Interviewer: One glutamine, on a helix near the end of the target, is touched by both chains of our antibody Fv. The target is putative pterin-4-alpha-carbinolamine dehydratase 1 from Gloeobacter violaceus.

Its sequence: MNLTEQRCTACRPDAPRVGAAEIAELHPQIPAWRIVEIEGTPRLERQFRLRDFREAIAFTVRVGEEAEAEGHHPALLTEWGSVKVSWWTHAIAGLHRNDFVMAAKTDAIAAQVGAV

The starting Fv, numbered sequentially along each chain: VH: EVQLLESGGGLVQPGGSLRLSCAASGFTISDYLTSWVRQAPGKGLEWVSSISAKEGSTYYADSVKGRFTISRDNSKNTLYLQMNSLRAEDTAVYYCARDSGPELEGYNPFHVWGQGTTVTVSS VL: QAVLTQPASLSASPGASASLTCTLRSGINVGYKEIYWYQQKPGSPPQYLLRYLLELVKQQGSGVPSRFSGSKDASANAGILLISGLQSEDEADYYCMIPHRLTRVFGGGTKLTVL

A model of the two together, with the target as the first chain:
Amino acid sequence: MNLTEQRCTACRPDAPRVGAAEIAELHPQIPAWRIVEIEGTPRLERQFRLRDFREAIAFTVRVGEEAEAEGHHPALLTEWGSVKVSWWTHAIAGLHRNDFVMAAKTDAIAAQVGAV
Amino acid sequence: EVQLLESGGGLVQPGGSLRLSCAASGFTISDYLTSWVRQAPGKGLEWVSSISAKEGSTYYADSVKGRFTISRDNSKNTLYLQMNSLRAEDTAVYYCARDSGPELEGYNPFHVWGQGTTVTVSS
Amino acid sequence: QAVLTQPASLSASPGASASLTCTLRSGINVGYKEIYWYQQKPGSPPQYLLRYLLELVKQQGSGVPSRFSGSKDASANAGILLISGLQSEDEADYYCMIPHRLTRVFGGGTKLTVL
Repeated sequence: MNLTEQRCTACRPDAPRVGAAEIAELHPQIPAWRIVEIEGTPRLERQFRLRDFREAIAFTVRVGEEAEAEGHHPALLTEWGSVKVSWWTHAIAGLHRNDFVMAAKTDAIAAQVGAV
Repeated sequence: EVQLLESGGGLVQPGGSLRLSCAASGFTISDYLTSWVRQAPGKGLEWVSSISAKEGSTYYADSVKGRFTISRDNSKNTLYLQMNSLRAEDTAVYYCARDSGPELEGYNPFHVWGQGTTVTVSS
Repeated sequence: QAVLTQPASLSASPGASASLTCTLRSGINVGYKEIYWYQQKPGSPPQYLLRYLLELVKQQGSGVPSRFSGSKDASANAGILLISGLQSEDEADYYCMIPHRLTRVFGGGTKLTVL
């Protein structure tokens, strides 16, 4: 099932986090993303490289536009030549299928602008 | 020094097929997202298809999806567009264009264009 | 509904300014879109002019005169190409383009006539 073609759905506060079986199904579509735990909260994280700060800001804005369109928002750390993107779902303090959908869409944006 | 040169255009009947080529010089084609853009007589520009750098993911306009196939041959440094089931509305000048490249060059969509090759679909 | 709408034609006198608009369809916010502009003269392929996202995030094409500039009109949901000090060689077709989802979308183009 192609994540880039999916839309984010409403996440109920009582929705379960994605389990190991679902992660094993979804993660191969976003293999460059790491699952990291920060203060007990698992997040999908990837750092992208760009030429300079101007290109890093432009990439940040492109990801932000997709976040607004889907109603699901990331952390974005923008530095000279680099943007680190983190996805997680605050309502469940962890990972939801929406986070994998957005990570895949982030990768598609990166491919269009030459971010690596 | 950077150049793109299209070839393979011509007159073809509806339902026919044609393969366009775009020879790249002065750069390695697989390092860039590269595209076909067409322009019907007296009309504006229409993006047709793109192929991404390295992994070669392909993208198509709805108007050509299922009929056209973009590809490249890295050993020949050449981009291709296989056009099948051609229709009268496919009549256009077809441009090859260079899009996003390696991270050190930044994002420069459609910075370099070929001169175009003309496809006429007519009975 | 077209994704990008440009007026079909615009006329202006030498030395004056021309403001070319590129209006985005309802549901696409111009504030998030990087707008790309191209010039095309008869018989030639298009040429890149400039890109504009924000004043701090913009780029002039190589060799493009500074009298060409980009901006946005948020209330009109439009990108703007401003050409000041119009010269006869500025007579051309002008296209805007946005990356949209996984595609590229061009406007219909504006034919600029200088007098």

What surrounds that glutamine?

Designer: Target Q112 meets heavy-chain L33 and S100 and light-chain L102 and R104. All structures and binding effects here are computed rather than measured, and may be mistaken.

Interviewer: Light-chain P99F, in CDR-L3: good idea or bad idea for binding?

Designer: Good idea; predicted affinity rises. Proline rests against target R62, whereas phenylalanine reaches target I109 and Q112. Meanwhile, R62 gains a salt bridge with light-chain E34 and a hydrogen bond with light-chain Y36, and light-chain R101 pairs with target E70, so the benefit may be partly indirect. This becomes the template, the best design so far, on which the next trial is built and judged.

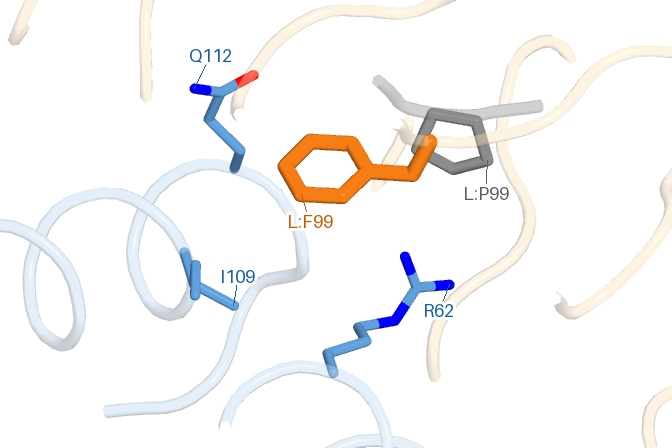
Light-chain P99F, with the old side chain gray, the new one orange, and target R62, I109 and Q112 blue. These views use one predicted model apiece and draw its polar contacts as dashes; the text counts only contacts that most of the models share.

Interviewer: Claim: the heavy-chain E105K variant and the template bind about equally. True or false?

Designer: True, as modelled, so the template stands. Either residue at this CDR-H3 position hydrogen-bonds to target R51 through its backbone, which may explain why reversing the charge matters little.

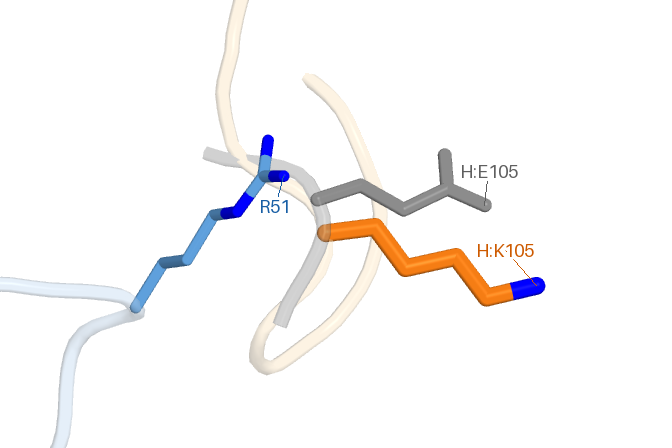
Heavy-chain E105K beside target R51.

Interviewer: Rate heavy-chain G101F plus Y107F as positive, negative or null for affinity.

Designer: Positive, the prediction says, and both CDR-H3 swaps enter the template. Heavy-chain F107 keeps tyrosine's backbone hydrogen bond to target E55 and its packing against target V113. Heavy-chain G101 only grazes target G114, and its replacement finds no lasting partner. These contacts don't explain the gain, and neither swap can be credited alone.

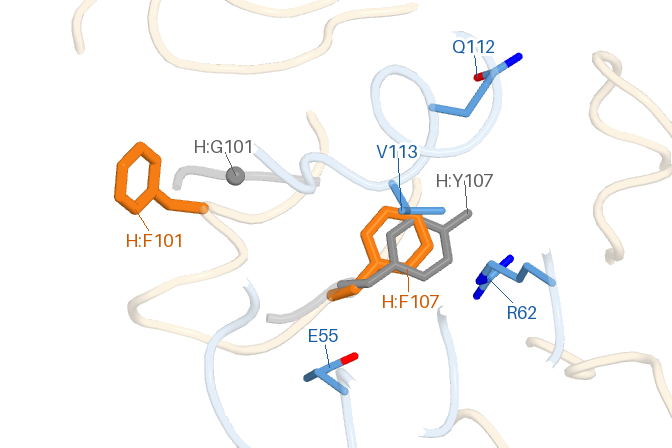
Heavy-chain Y107F and G101F with target E55, R62, Q112 and V113.

Interviewer: Is heavy-chain F107Q a good idea or a bad one?

Designer: A bad one; predicted binding drops, so phenylalanine stays. Glutamine still touches target V113 but loses the backbone bond to target E55, and light-chain E34 and Y36 both release target R62. The ring may help hold that neighbouring network in place.

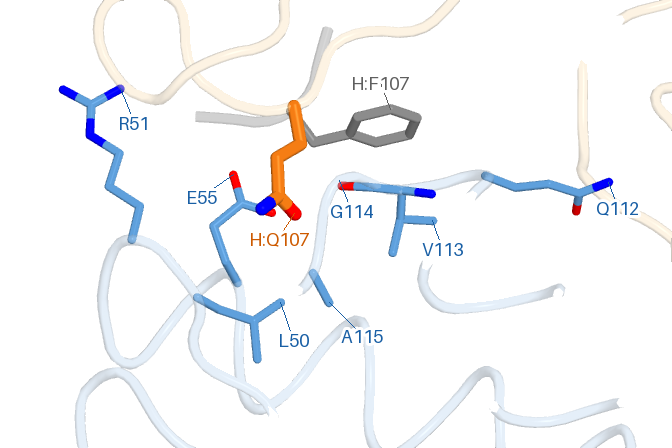
Heavy-chain F107Q among target residues including E55, Q112 and V113.

Interviewer: True or false: heavy-chain D99Q binds about as well as the template?

Designer: False; it is predicted to bind worse and is set aside. This CDR-H3 aspartate just brushes target Q112, and glutamine adds only glancing contact with target V113 and G114. Target R62 again loses its bonds to light-chain E34 and Y36, suggesting an indirect cost.

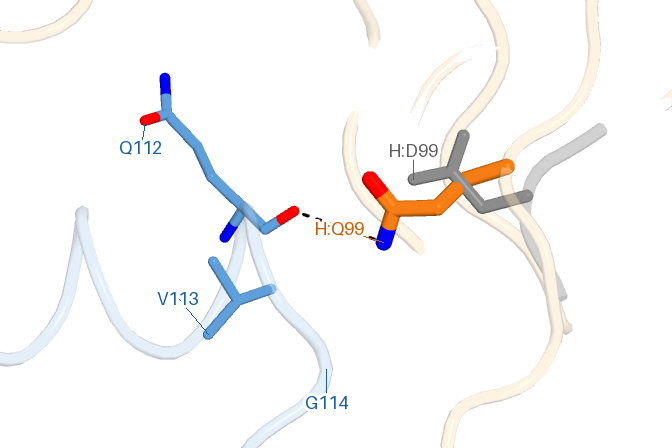
Heavy-chain D99Q near target Q112, V113 and G114.

Interviewer: Light-chain I28K, in CDR-L1: positive, negative or null?

Designer: Most likely null, by the computation. Isoleucine skims target E65, and lysine makes no steady contact despite its complementary charge. A nearby acid doesn't guarantee a salt bridge. The template is unchanged.

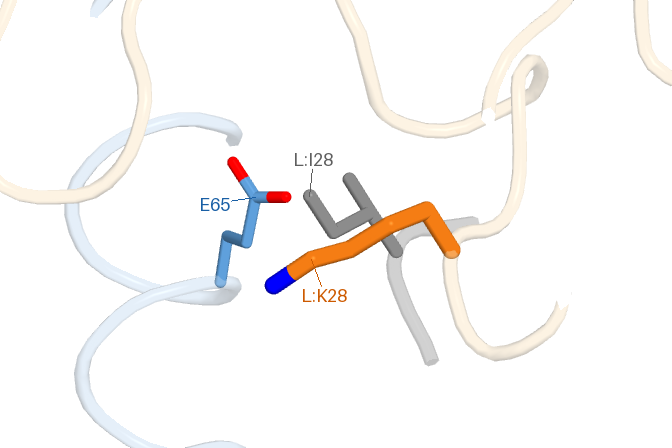
Light-chain I28K near target E65.

Interviewer: How about light-chain Y36E with R101Y, good idea or bad?

Designer: Bad; predicted binding falls sharply, and neither is kept. In the template, light-chain Y36 hydrogen-bonds to target R62, while light-chain R101, in CDR-L3, forms salt bridges with target E66 and E70. Losing those could account for the fall, but the variant can't be placed reliably on the target, so its contacts are unknown.

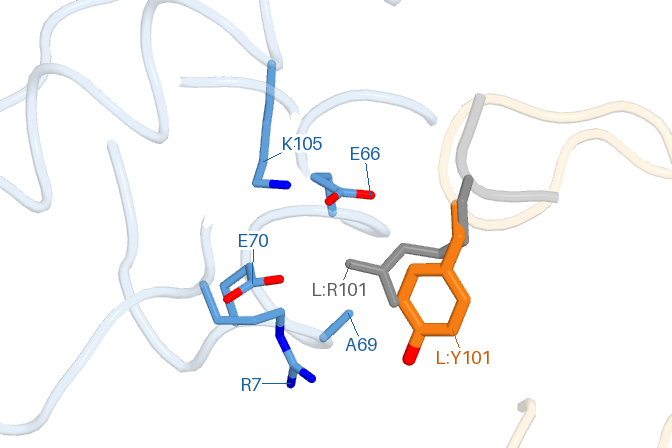
Light-chain R101Y with target R7, E66, A69, E70 and K105.

Interviewer: Suppose I claim that heavy-chain L104V leaves binding about the same.

Designer: The prediction agrees, and the template keeps leucine. Both residues bond to target R51 through the CDR-H3 backbone, so shortening the side chain apparently costs little.

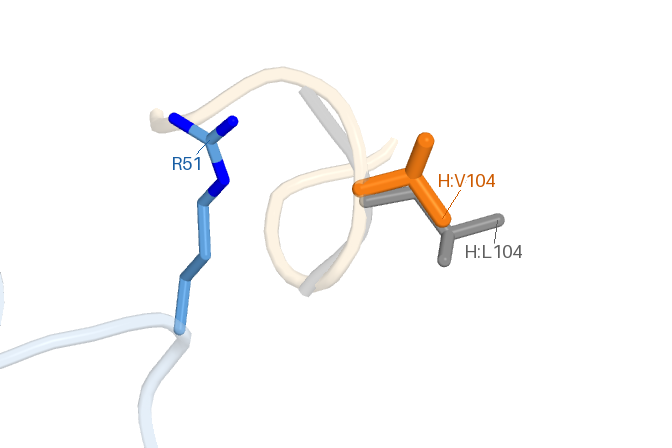
Heavy-chain L104V beside target R51.

Interviewer: How do you rate heavy-chain F107I together with light-chain L56A?

Designer: Strongly negative for predicted affinity, so both are dropped. Isoleucine lies against target V113 and G114 but lacks the backbone bond to target E55. In CDR-L2, leucine's backbone bond to target R54 dwindles to a faint touch with alanine. Side chains can influence where a backbone sits, and either loss could matter.

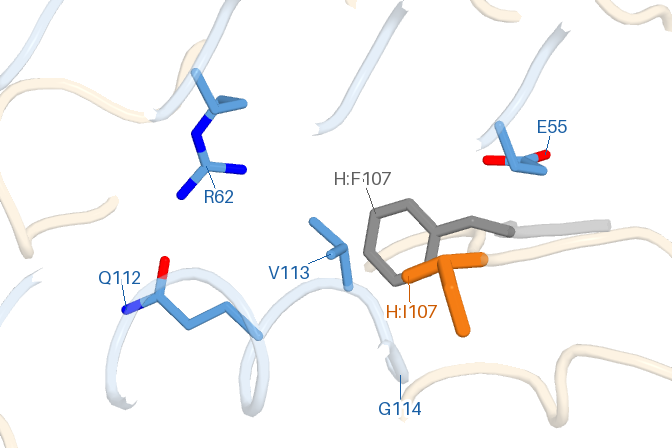
Heavy-chain F107I with target E55, R62, Q112, V113 and G114.

Interviewer: And light-chain L56F, good idea or bad?

Designer: Good; modelled affinity rises, and the swap joins the template. It trades the backbone bond to target R54 for packing against target I57, while light-chain F99 picks up contact with target R62. Covering a hydrophobic isoleucine with a broad ring plausibly outweighs the lost bond.

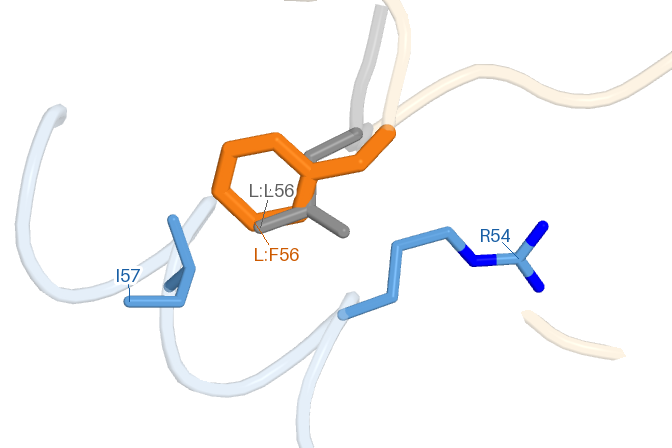
Light-chain L56F beside target R54 and I57.

Interviewer: Claim: heavy-chain E103L plus light-chain R104F roughly matches the template. True or false?

Designer: False; the variant is predicted to bind far better and becomes the template. In CDR-H3, glutamate hardly reaches target R51 and V116, whereas leucine nestles against target L50 and V116, both hydrophobic. In CDR-L3, phenylalanine replaces arginine's hydrogen bonds to target Q112 with packing. Heavy-chain S52 and Y59 also settle onto target A111, with the tyrosine covering target A108 too. A better nonpolar fit seems likely, though this trial can't divide the credit.

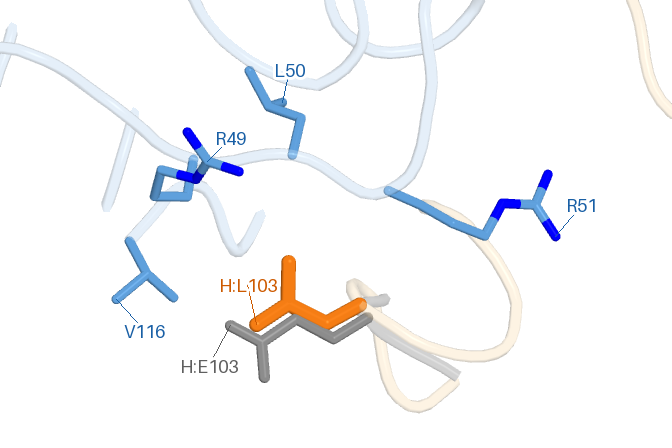
Heavy-chain E103L with target R49, L50, R51 and V116.

Interviewer: Positive, negative or null for heavy-chain L104E with F107P?

Designer: Negative, going by the prediction, so the template holds. Glutamate makes a backbone bond to target R51, which leucine now only brushes. Proline touches target E55, V113 and G114, but gives up the ring's packing against target R62 and Q112. The backbone bond to E55 goes too, and proline has no amide hydrogen to donate. I suspect the proline, although it isn't tested alone.

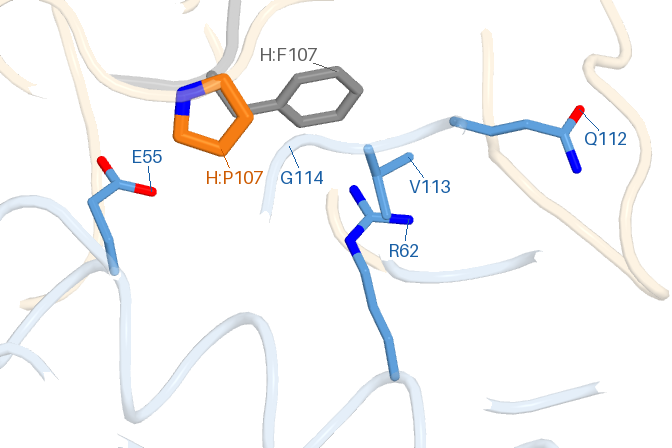
Heavy-chain F107P with target E55, R62, Q112, V113 and G114.

Interviewer: Light-chain Y36D and L102V: good idea or bad?

Designer: Bad; computed binding drops steeply, and neither carries forward. The short aspartate loses tyrosine's hydrogen bond to target R62, despite having a suitable charge. Valine, in CDR-L3, retains contact with target A108 and I109 and the backbone bond to target Q112, but no longer reaches target K105. Both swaps may sacrifice useful length.

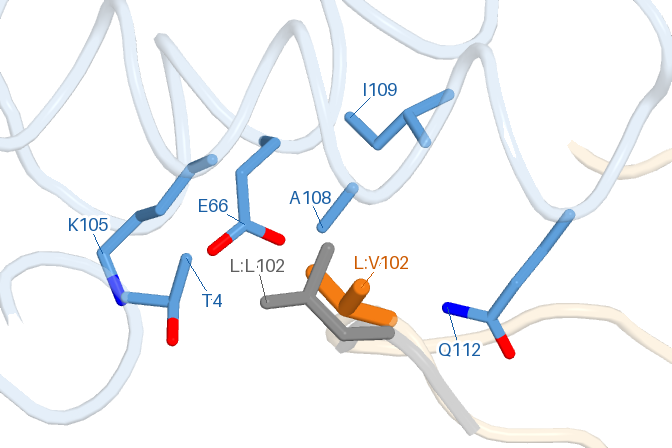
Light-chain L102V among target residues including K105, A108, I109 and Q112.

Interviewer: True or false: light-chain R101E and the template bind about equally?

Designer: False; expected binding is far worse, so arginine stays. Although it sits near the positive target residues R7 and K105, arginine bridges to target E66 and E70 and leans on target A69. Glutamate holds no stable contact, probably because those two acids repel it.

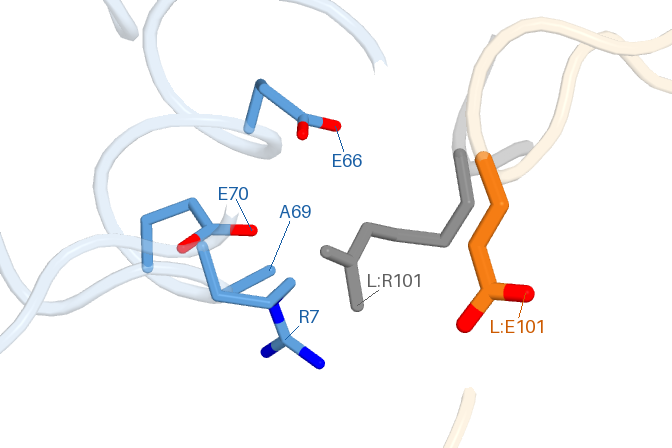
Light-chain R101E with target R7, E66, A69 and E70.

Interviewer: Give me a rating for light-chain F99L with L102Y.

Designer: Negative for modelled affinity, and the template stands. The new leucine keeps phenylalanine's contact with target Q112 but misses target I109. The tyrosine gains a hydrogen bond to target E66 while giving up packing against target K105 and I109. Heavy-chain S52 and Y59 lose contacts with that helix as well. The new bond seemingly can't repay so much lost packing.

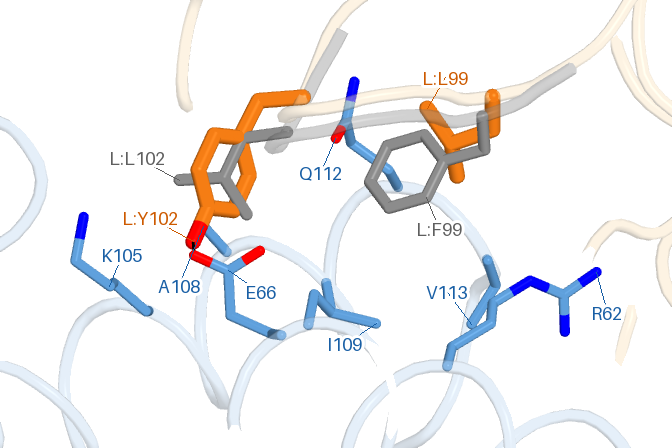
Light-chain L102Y and F99L among target residues including E66, K105, I109 and Q112.

Interviewer: Light-chain E34L, in CDR-L1: good idea or bad?

Designer: Bad; predicted binding is much weaker, so glutamate remains. Leucine still touches target R62 but can't form the salt bridge, and heavy-chain F107 loses its contact with that arginine. The position appears to need a negative charge.

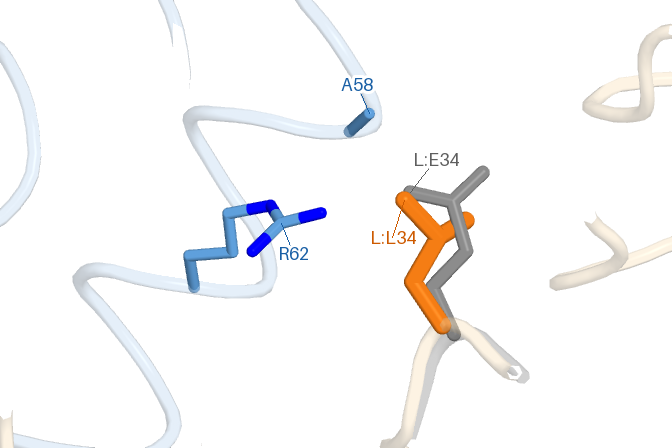
Light-chain E34L beside target A58 and R62.

Interviewer: Which design comes out best overall?

Designer: The template carrying heavy-chain G101F, E103L and Y107F with light-chain L56F, P99F and R104F. It is predicted to bind far better than the start, with a confidently modelled interface.

Its sequence: VH: EVQLLESGGGLVQPGGSLRLSCAASGFTISDYLTSWVRQAPGKGLEWVSSISAKEGSTYYADSVKGRFTISRDNSKNTLYLQMNSLRAEDTAVYYCARDSFPLLEGFNPFHVWGQGTTVTVSS VL: QAVLTQPASLSASPGASASLTCTLRSGINVGYKEIYWYQQKPGSPPQYLLRYLLEFVKQQGSGVPSRFSGSKDASANAGILLISGLQSEDEADYYCMIFHRLTFVFGGGTKLTVL

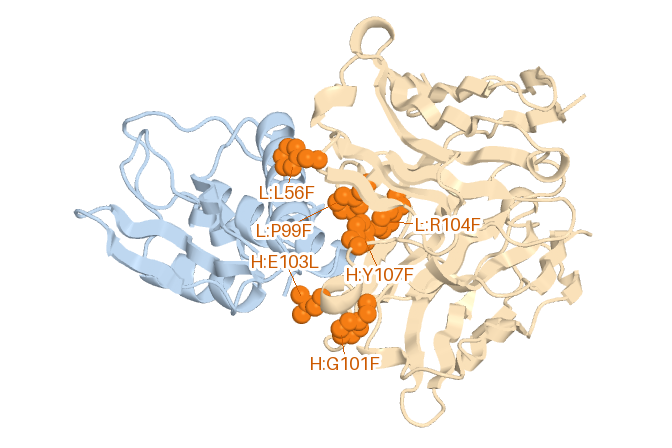
The whole final complex, with the target pale blue, the binder pale orange, and side chains that differ from the start as orange spheres.

Interviewer: So what does this target want from a binder?

Designer: The predictions favor matched partners for its charged residues: light-chain E34 and Y36 for target R62, and light-chain R101 for target E66 and E70. Around target I109, Q112 and V113, they favor sizeable nonpolar side chains, namely light-chain F99, L102 and F104 and heavy-chain F107, with heavy-chain L103 against target L50 and V116. Light-chain F56 is also preferred, although its contact with target I57 isn't evident in the final interface. Support for light-chain Y36, L102 and F104 and heavy-chain L103 comes only from paired swaps.

Heavy-chain positions 104 and 105, which contact the target through their backbones, tolerate the single swaps tried. The predictions argue against removing the charge at light-chain 34, placing acids at light-chain 36 or 101, putting glutamine at heavy-chain 99, or giving up the aromatic ring at heavy-chain 107.